# Fitting a minibinder to a bacterial helix

The binder covers a helical surface on its target, a bacterial protein annotated as containing a type 1 serine-tRNA synthetase N-terminal domain. This surface runs from small, mostly nonpolar side chains, past exposed leucines, to a cluster of positive charges. The binder, an 84-residue minibinder, meets it with its second and third helices.

Target sequence: MGLLQRLKDDLRTGIATLRLGTVHAAGRALEETELLRMRLEARKLDQQLSDLYKDIGERAVDMKERGETAEHILHDPEVGRLVREVQALKESRKKLEAEMDEIRNEQ

Starting binder: SRVIDSIREGAEAIAEEAERSDDLARLVRLLRLLQELFRLVEEERDEVRRKGGDDEEEEEIDELEDTLIEYMEEVRKRIKRALA

Computed backbone of the complex, before any changes:
């Protein structure tokens, strides 16, 4: 076992240590990027929900102004369709928030 | 806004540098810089809302965040290739 081989091994060990540190940093950077993407997705879902609530409200007001009863408004096929869309988006939003919380807790 | 313009210019410069780089450590640093710019945009959103900003200011911020995520995804792809 010569001194030259020992020096080469020490350099190789130092290089391997630097590479592992960089790989760990890359992993954390990729996780943070995914969290930011999910936050943007959640903001877009919240805007879609807000738009659907507005559509439901506008239709309900229009129907009321035409003299429709509350019972007719609640059974209106378009109101029903919009409510189902709201329910689906709320479930998607809930799942997304749970996924984001899992990533945050593992950090 | 002047702050948003400065952030956009910085993001463009970072994205251009990332396109020319194959070095894993440099790519990670550039991704972290994009993430920091995203945090600065969020701080600017808070300031705009505190001052009673309008829909145009909110839309400008939304557009910049979309651009930052696009740049981050491109850098992420390059990092994944460098790790392969």
């Amino acid at each position: 076992m010569g001194l030259l081989q020992r020096l080469k091994d020490d350099l190789r060990t130092g290089i391997a240590t630097l590479r592992l540190g960089t790989v760990h940093a890359a992993g954390r950077a990729l996780e943070e990027t995914e969290l930011l993407r999910m936050r943007l997705e959640a903001r877009k879902l919240d805007q879609q929900l807000s738009d659907l609530y507005k559509d439901i409200g506008e239709r309900a007001v229009d129907m009321k102004e035409r003299g429709e009863t509350a019972e007719h408004i609640l059974h209106d096929p378009e109101v029903g369709r919009l409510v189902r869309e709201v329910q689906a988006l709320k479930e998607s939003r809930k799942k997304l928030e749970a996924e984001m919380d899992e990533i945050r807790n593992e950090q | 806004s002047r702050v948003i313009d400065s952030i956009r210019e910085g993001a463009e410069a970072i994205a251009e540098e990332a396109e020319r780089s194959d070095d894993l450590a440099r790519l990670v640093r550039l991704l972290r810089l994009l993430q920091e710019l995203f945090r600065l945009v969020e701080e600017e959103r808070d300031e705009v809302r505190r001052k009673g900003g309008d829909d145009e200011e909110e839309e400008e911020i939304d557009e910049l965040e979309d651009t930052l995520i696009e740049y981050m995804e491109e850098v992420r792809k390059r990092i994944k290739r460098a790790l392969a």

All structures and effects on binding described here come from computation, not from experiment. Each candidate carries one or more replacements in the binder and is compared with the reference, the highest-ranking design up to that point.

## The central leucines and the alanine patch

Binder I69, on the third helix, rests against target L36, R37 and L40. What does I69->M do? The modelled interface improves greatly, and this candidate becomes the reference. Methionine keeps the same partners, although binder M72 loses contact with target T33. The contacts alone do not explain the gain, but a flexible, unbranched side chain may fit this surface more comfortably.

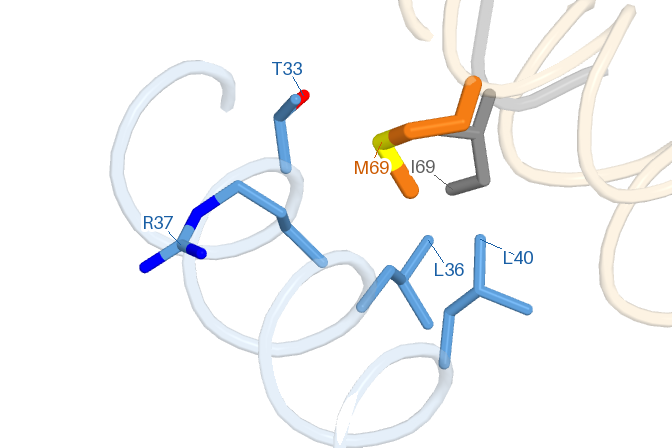
I69->M beside target T33, L36, R37 and L40, with the old side chain in gray, the new one in orange and target residues in blue. Each close-up shows one of several predicted models, with close polar atoms joined by dashes; the description keeps to bonds found in a majority of the models.

Binder R32 lies against target A29, near the like charge of target R28, while binder L83 touches target V23. How does R32->L/L83->V fare? It scores below the reference. The leucine only grazes A29, and the shorter valine has no lasting partner. Lost packing may outweigh any relief from repulsion, though either replacement could be responsible.

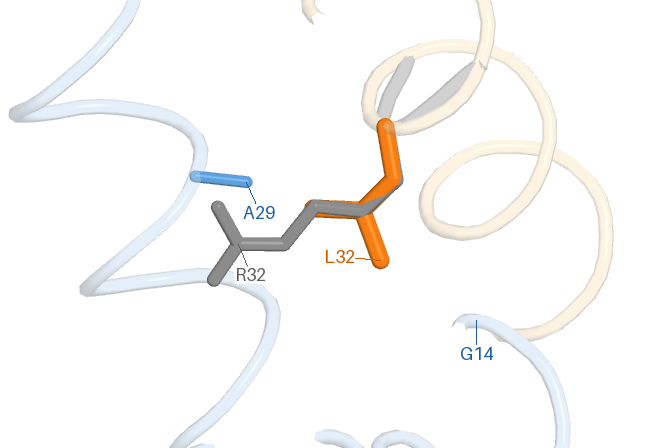
R32->L with target G14 and A29, the old binder superimposed on the new pose.

In the reference, binder A25 skims target T22, E42 skims target R43, and L83 meets target V23. What follows from A25->K/E42->D/L83->F? The calculation strongly disfavors it and finds no reliable placement for the binder. Crowding by lysine or phenylalanine is conceivable, as is the shorter reach of aspartate, but their effects cannot be separated.

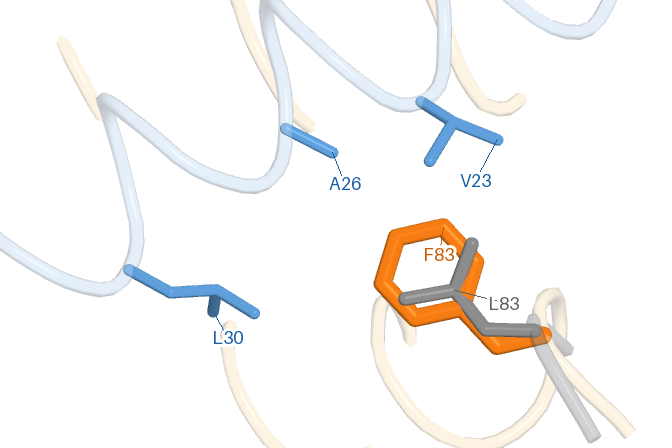
L83->F near target V23, A26 and L30.

## Along the second helix and its neighbor

Binder L24 leans on target T22, and binder E65 lies along target L40 while forming a salt bridge with target R43. Does L24->N/E65->Y help or hurt? The modelled interface deteriorates sharply, leaving the binder's position uncertain. Asparagine offers less nonpolar surface and tyrosine cannot form the salt bridge, so either might contribute.

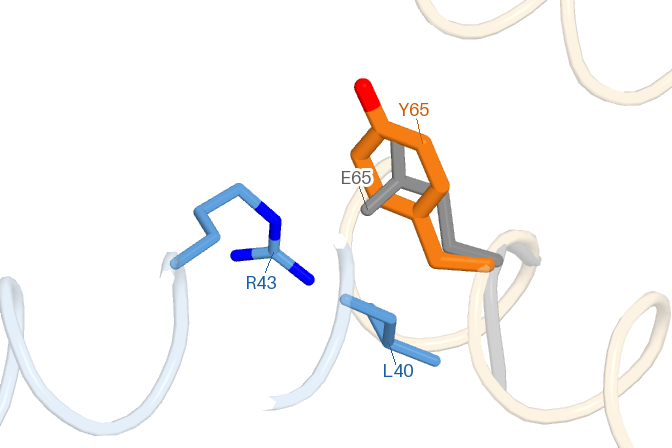
E65->Y with target L40 and R43, the variant overlaid on the earlier design's pose.

Next to the contact between binder L24 and target T22, binder V28 covers target A25 and A26. What about L24->Q/V28->M? This pair is expected to reduce affinity greatly, and no dependable complex emerges. Alanines let helices approach closely, so methionine may be too long here, although the polar glutamine could equally be the cause.

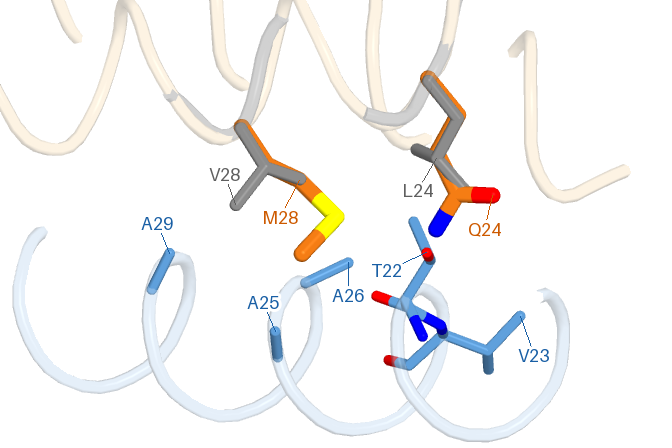
L24->Q/V28->M by target T22, V23, A25, A26 and A29, the variant overlaid on the earlier design's pose.

Binder F38 presses against target L36. How does another ring, F38->H, compare? It scores far below the reference, without a trustworthy binding arrangement. This lone replacement suggests that a ring is not enough: histidine is smaller and more polar, and a leucine offers its nitrogens no hydrogen-bond partner.

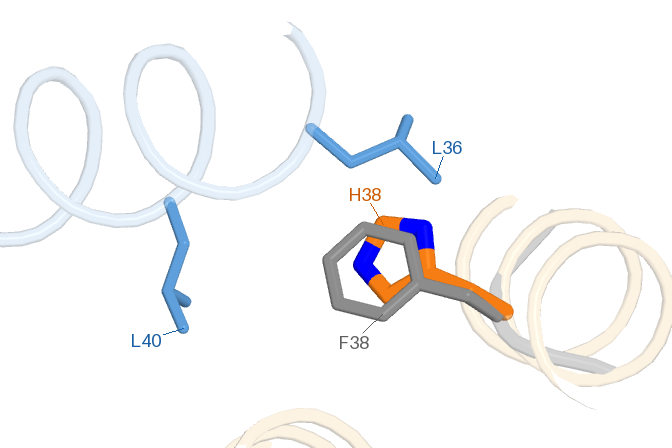
F38->H facing target L36 and L40, the variant overlaid on the earlier design's pose.

Binder R32 still sits between target A29 and the positive target R28. What happens with R32->W alone? The calculation disfavors it. Tryptophan settles against target A25 instead of A29, and binder E65 loses its contact with target L40. Arginine's slender chain probably suits the approach to A29 well enough to offset the nearby like charge.

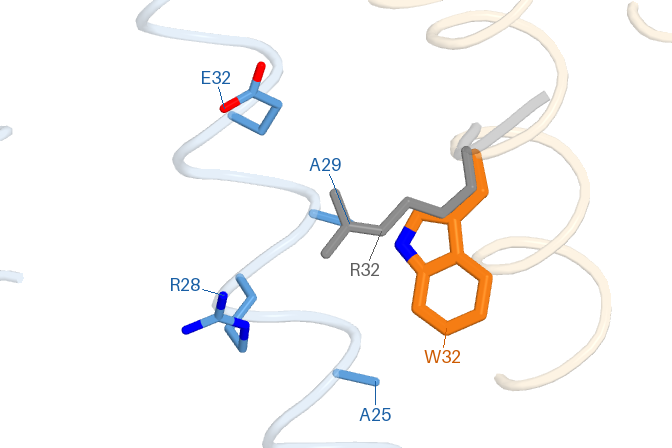
R32->W among target A25, R28, A29 and E32.

Binder Q35 hydrogen-bonds to target T33 and the backbone of A29, and also touches target E32 and L36. Binder F38 shares L36, while E73 brushes target T33 and R37. Where does Q35->L/F38->L/E73->R lead? Predicted affinity falls steeply, and the binder cannot be placed with confidence. Leucine cannot make glutamine's hydrogen bonds, the aromatic ring is gone, and a positive charge arrives near target R37. Any of these might matter.

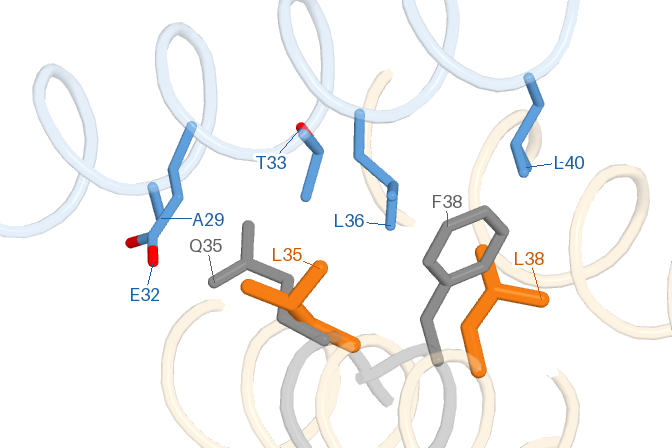
Q35->L/F38->L with target A29, E32, T33, L36 and L40.

Binder L24 and, more lightly, A25 meet target T22, and F38 meets target L36. How is L24->K/A25->S/F38->I received? It is heavily disfavored, with no convincing docked structure. The region facing T22 becomes more polar while a branched chain replaces the ring, so the loss cannot be assigned to one site.

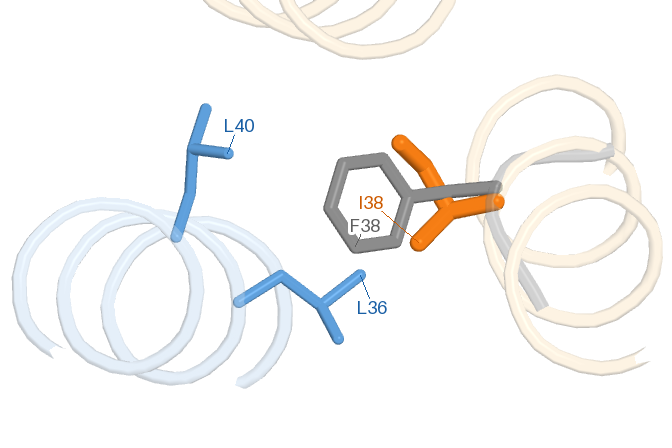
F38->I near target L36 and L40, the variant overlaid on the earlier design's pose.

## Opposite target L36 and L40

Binder M69 spans target L36, R37 and L40. What is the effect of M69->S? The modelled interface deteriorates badly, and the binding geometry becomes unreliable. One possible reason is that serine puts a hydroxyl against a largely nonpolar surface, where giving up water would be costly.

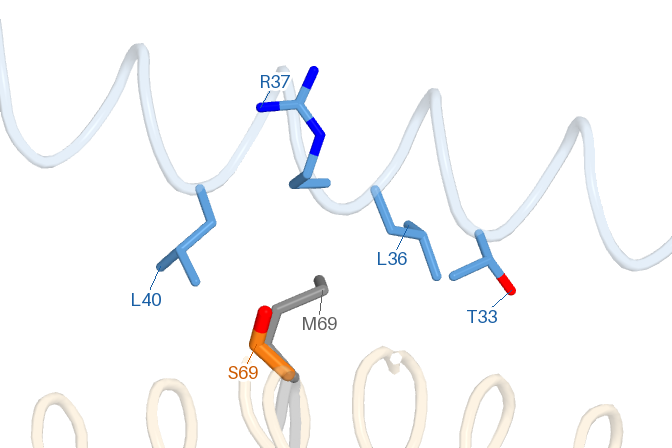
M69->S with target T33, L36, R37 and L40, the variant overlaid on the earlier design's pose.

Glutamine is close in length to the methionine lying across target L36, R37 and L40. What, then, of M69->Q? It also scores far below the reference and yields no credible pose. Matching length is apparently insufficient, and the polar amide is a likely liability beside the leucines.

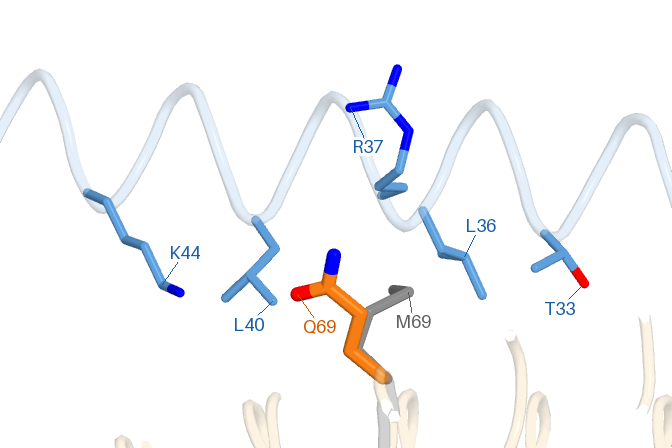
M69->Q with target T33, L36, R37, L40 and K44, the variant overlaid on the earlier design's pose.

Binder L31 contacts target A29, E65 engages target L40 and R43, and M69 covers target L36, R37 and L40. How does L31->M/E65->Q/M69->G turn out? It scores about level with the reference, which stays in place. M31 reaches target T33, Q65 keeps L40 without the salt bridge, and G69 hardly meets L40. Binder F38 gains target L40 and L83 gains target A26, while binder R39 nears the target's own R39.

These shifts may compensate for the missing methionine. Glycine also brings no polar side chain, so polarity may explain the serine and glutamine results better than size does, though the accompanying replacements leave this uncertain.

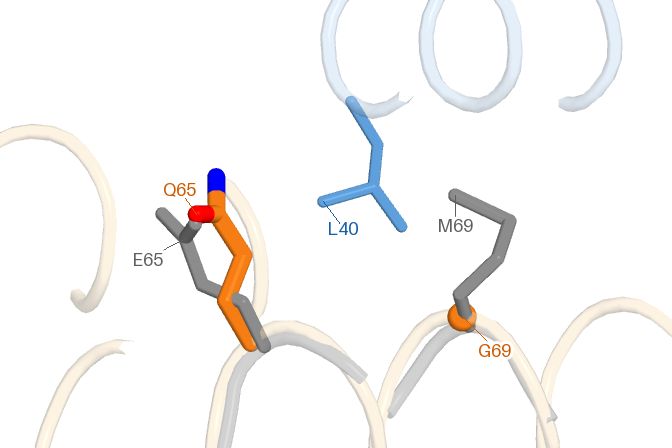
E65->Q/M69->G beside target L40, the old binder superimposed on the new pose.

## The ends of the interface and the helices between

At one end, binder R45 sits near the like charge of target R43. At the other, binder L83 touches target V23. What does R45->D/L83->M bring? It is expected to enhance affinity and becomes the reference. D45 forms a salt bridge with R43, and M83 rests on target A26. Binder L24 adds target V23, F38 adds target L40, and the backbone of A82 hydrogen-bonds to target R19. Turning repulsion into attraction is an appealing explanation, but the methionine may share the credit.

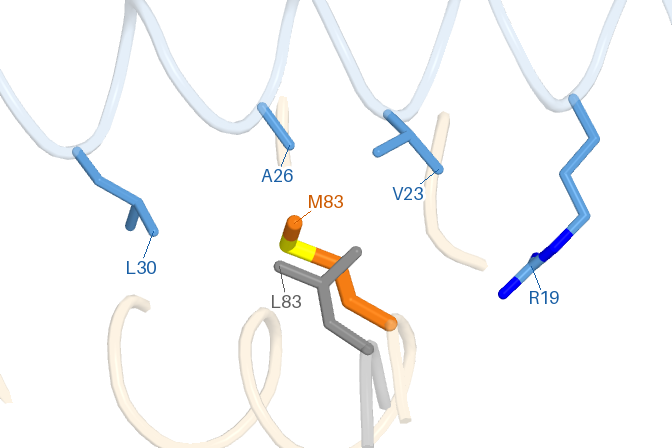
L83->M near target R19, V23, A26 and L30.

Binder L24 now covers target T22 and V23, L31 covers target A29, and F38 covers target L36 and L40. What comes of L24->E/L31->W/F38->P? The candidate falls far below the reference, with its placement unresolved. A charge at a nonpolar contact, a bulky ring against alanine and a proline within a helix are all plausible causes.

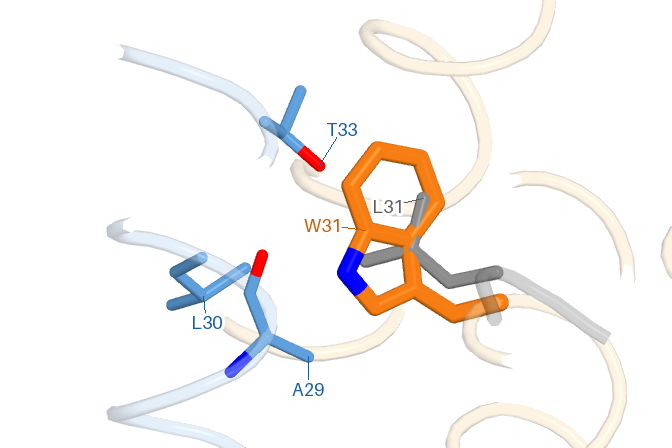
L31->W by target A29, L30 and T33, the variant overlaid on the earlier design's pose.

Binder A11, on the first helix, has no persistent contact with the target. Does A11->G matter? The modelled interface is essentially as good as before, and the replacement is not kept. Glycine likewise has no partner, which probably explains the indifference. The hydrogen bond from binder A82 to target R19 disappears, suggesting that it contributes little.

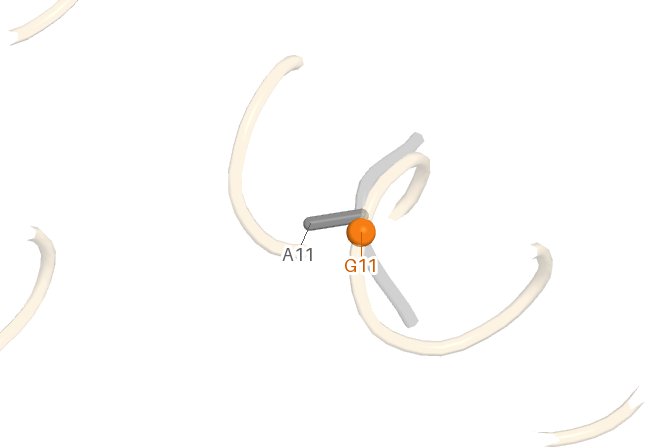
A11->G, with no target residue near enough to be drawn.

In the current reference, binder E42 forms salt bridges with target R39 and R43. How does E42->T compare? It is expected to reduce affinity. Threonine makes only glancing contact with R43, and the likely reason for the decline is that a short, neutral side chain cannot pair with the arginines.

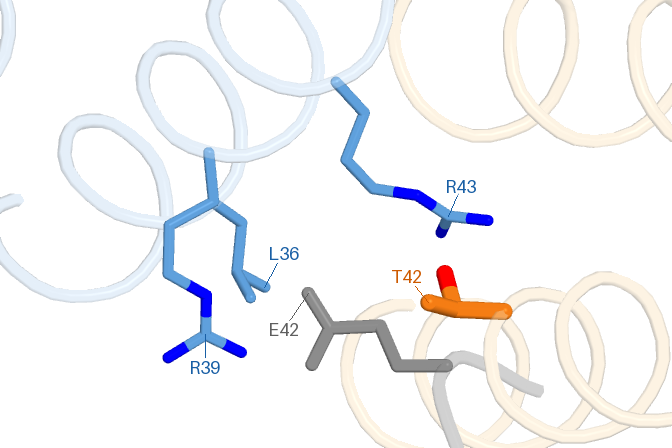
E42->T with target L36, R39 and R43.

Binder Q35 hydrogen-bonds to target T33 and the A29 backbone, and M83 lies on target A26. What results from Q35->I/M83->A? The modelled interface deteriorates. Isoleucine contacts target A29, E32 and L36 without the hydrogen bonds, and A83 only skims target R19. Binder R32 gains a salt bridge with target E32, and M72 trades target L36 for T33. Binder L24 loses target V23, and A82 loses its bond to target R19. The missing hydrogen bonds and reduced packing could both contribute.

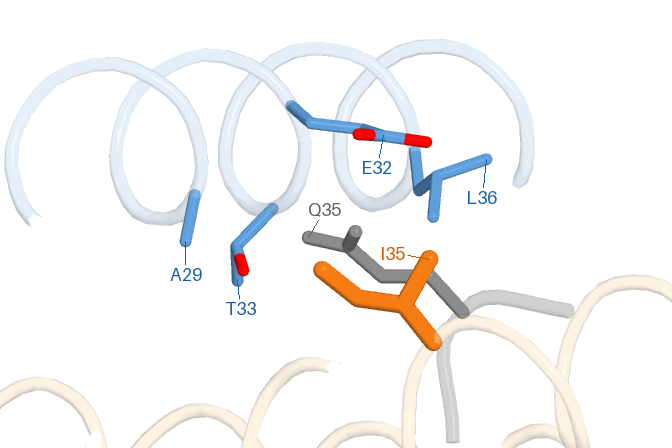
Q35->I with target A29, E32, T33 and L36.

On the third helix, binder D62 brushes target Q47, M72 lies against target L36, and R76 against target L30. What is the outcome of D62->N/M72->L/R76->A? The calculation favors it, making it the reference. N62 has no stable partner, L72 lightly touches target T33 and L36, and A76 just reaches L30. The bond from binder A82 to target R19 is lost.

The new contacts appear elsewhere, around target R43: binder D45 fits against it and D46 forms a salt bridge with it, although binder R49 also brings a like charge close. Trimming the third helix may let the binder settle differently, but no single replacement can be credited.

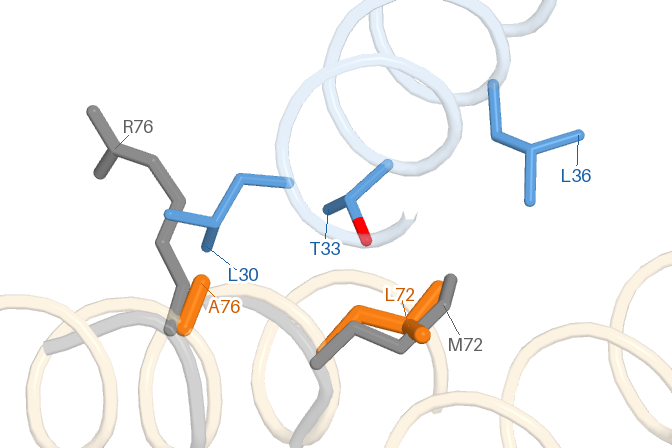
M72->L/R76->A beside target L30, T33 and L36.

## The assembled interface

This last reference is the best design overall. It carries R45->D/D62->N/I69->M/M72->L/R76->A/L83->M, scores far above the starting binder and has a confidently predicted interface.

Final binder: SRVIDSIREGAEAIAEEAERSDDLARLVRLLRLLQELFRLVEEEDDEVRRKGGDDEEEEEINELEDTLMEYLEEVAKRIKRAMA

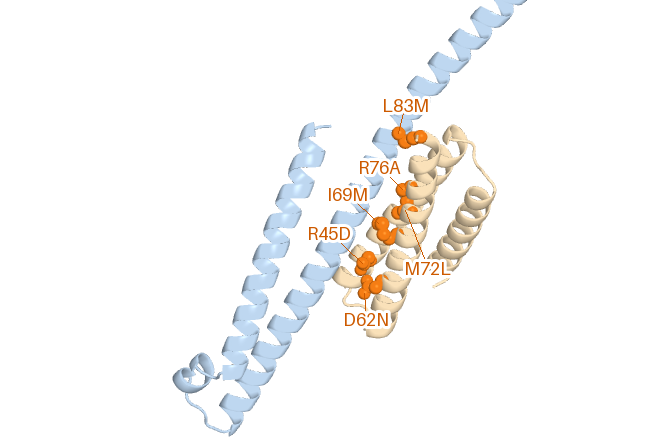
The whole final complex, with the target in pale blue, the binder in pale orange and side chains that differ from the start as orange spheres.

## What this target wants

The predictions favor nonpolar cover for target L36 and L40, supplied by binder F38 and M69. Methionine outperforms isoleucine at 69, while histidine at 38 and serine or glutamine at 69 are best avoided.

Along the stretch from target T22 to L30, they favor retaining the nonpolar binder residues L24, V28, L31 and M83, and the hydrogen bonds of binder Q35 to target T33 and the A29 backbone. That evidence is weaker, because these positions change only in combinations. At binder position 32, arginine is preferred to bulky tryptophan despite nearby target R28.

For target R39, R43 and K44, the predictions favor acidic partners, provided by binder E42, D45, D46, E65 and D66. The clearest case is E42, where threonine alone lowers predicted affinity. Large side chains appear dispensable at binder position 76, so the priorities are a snug nonpolar center, well-placed hydrogen bonds and negative charge facing the target's basic end.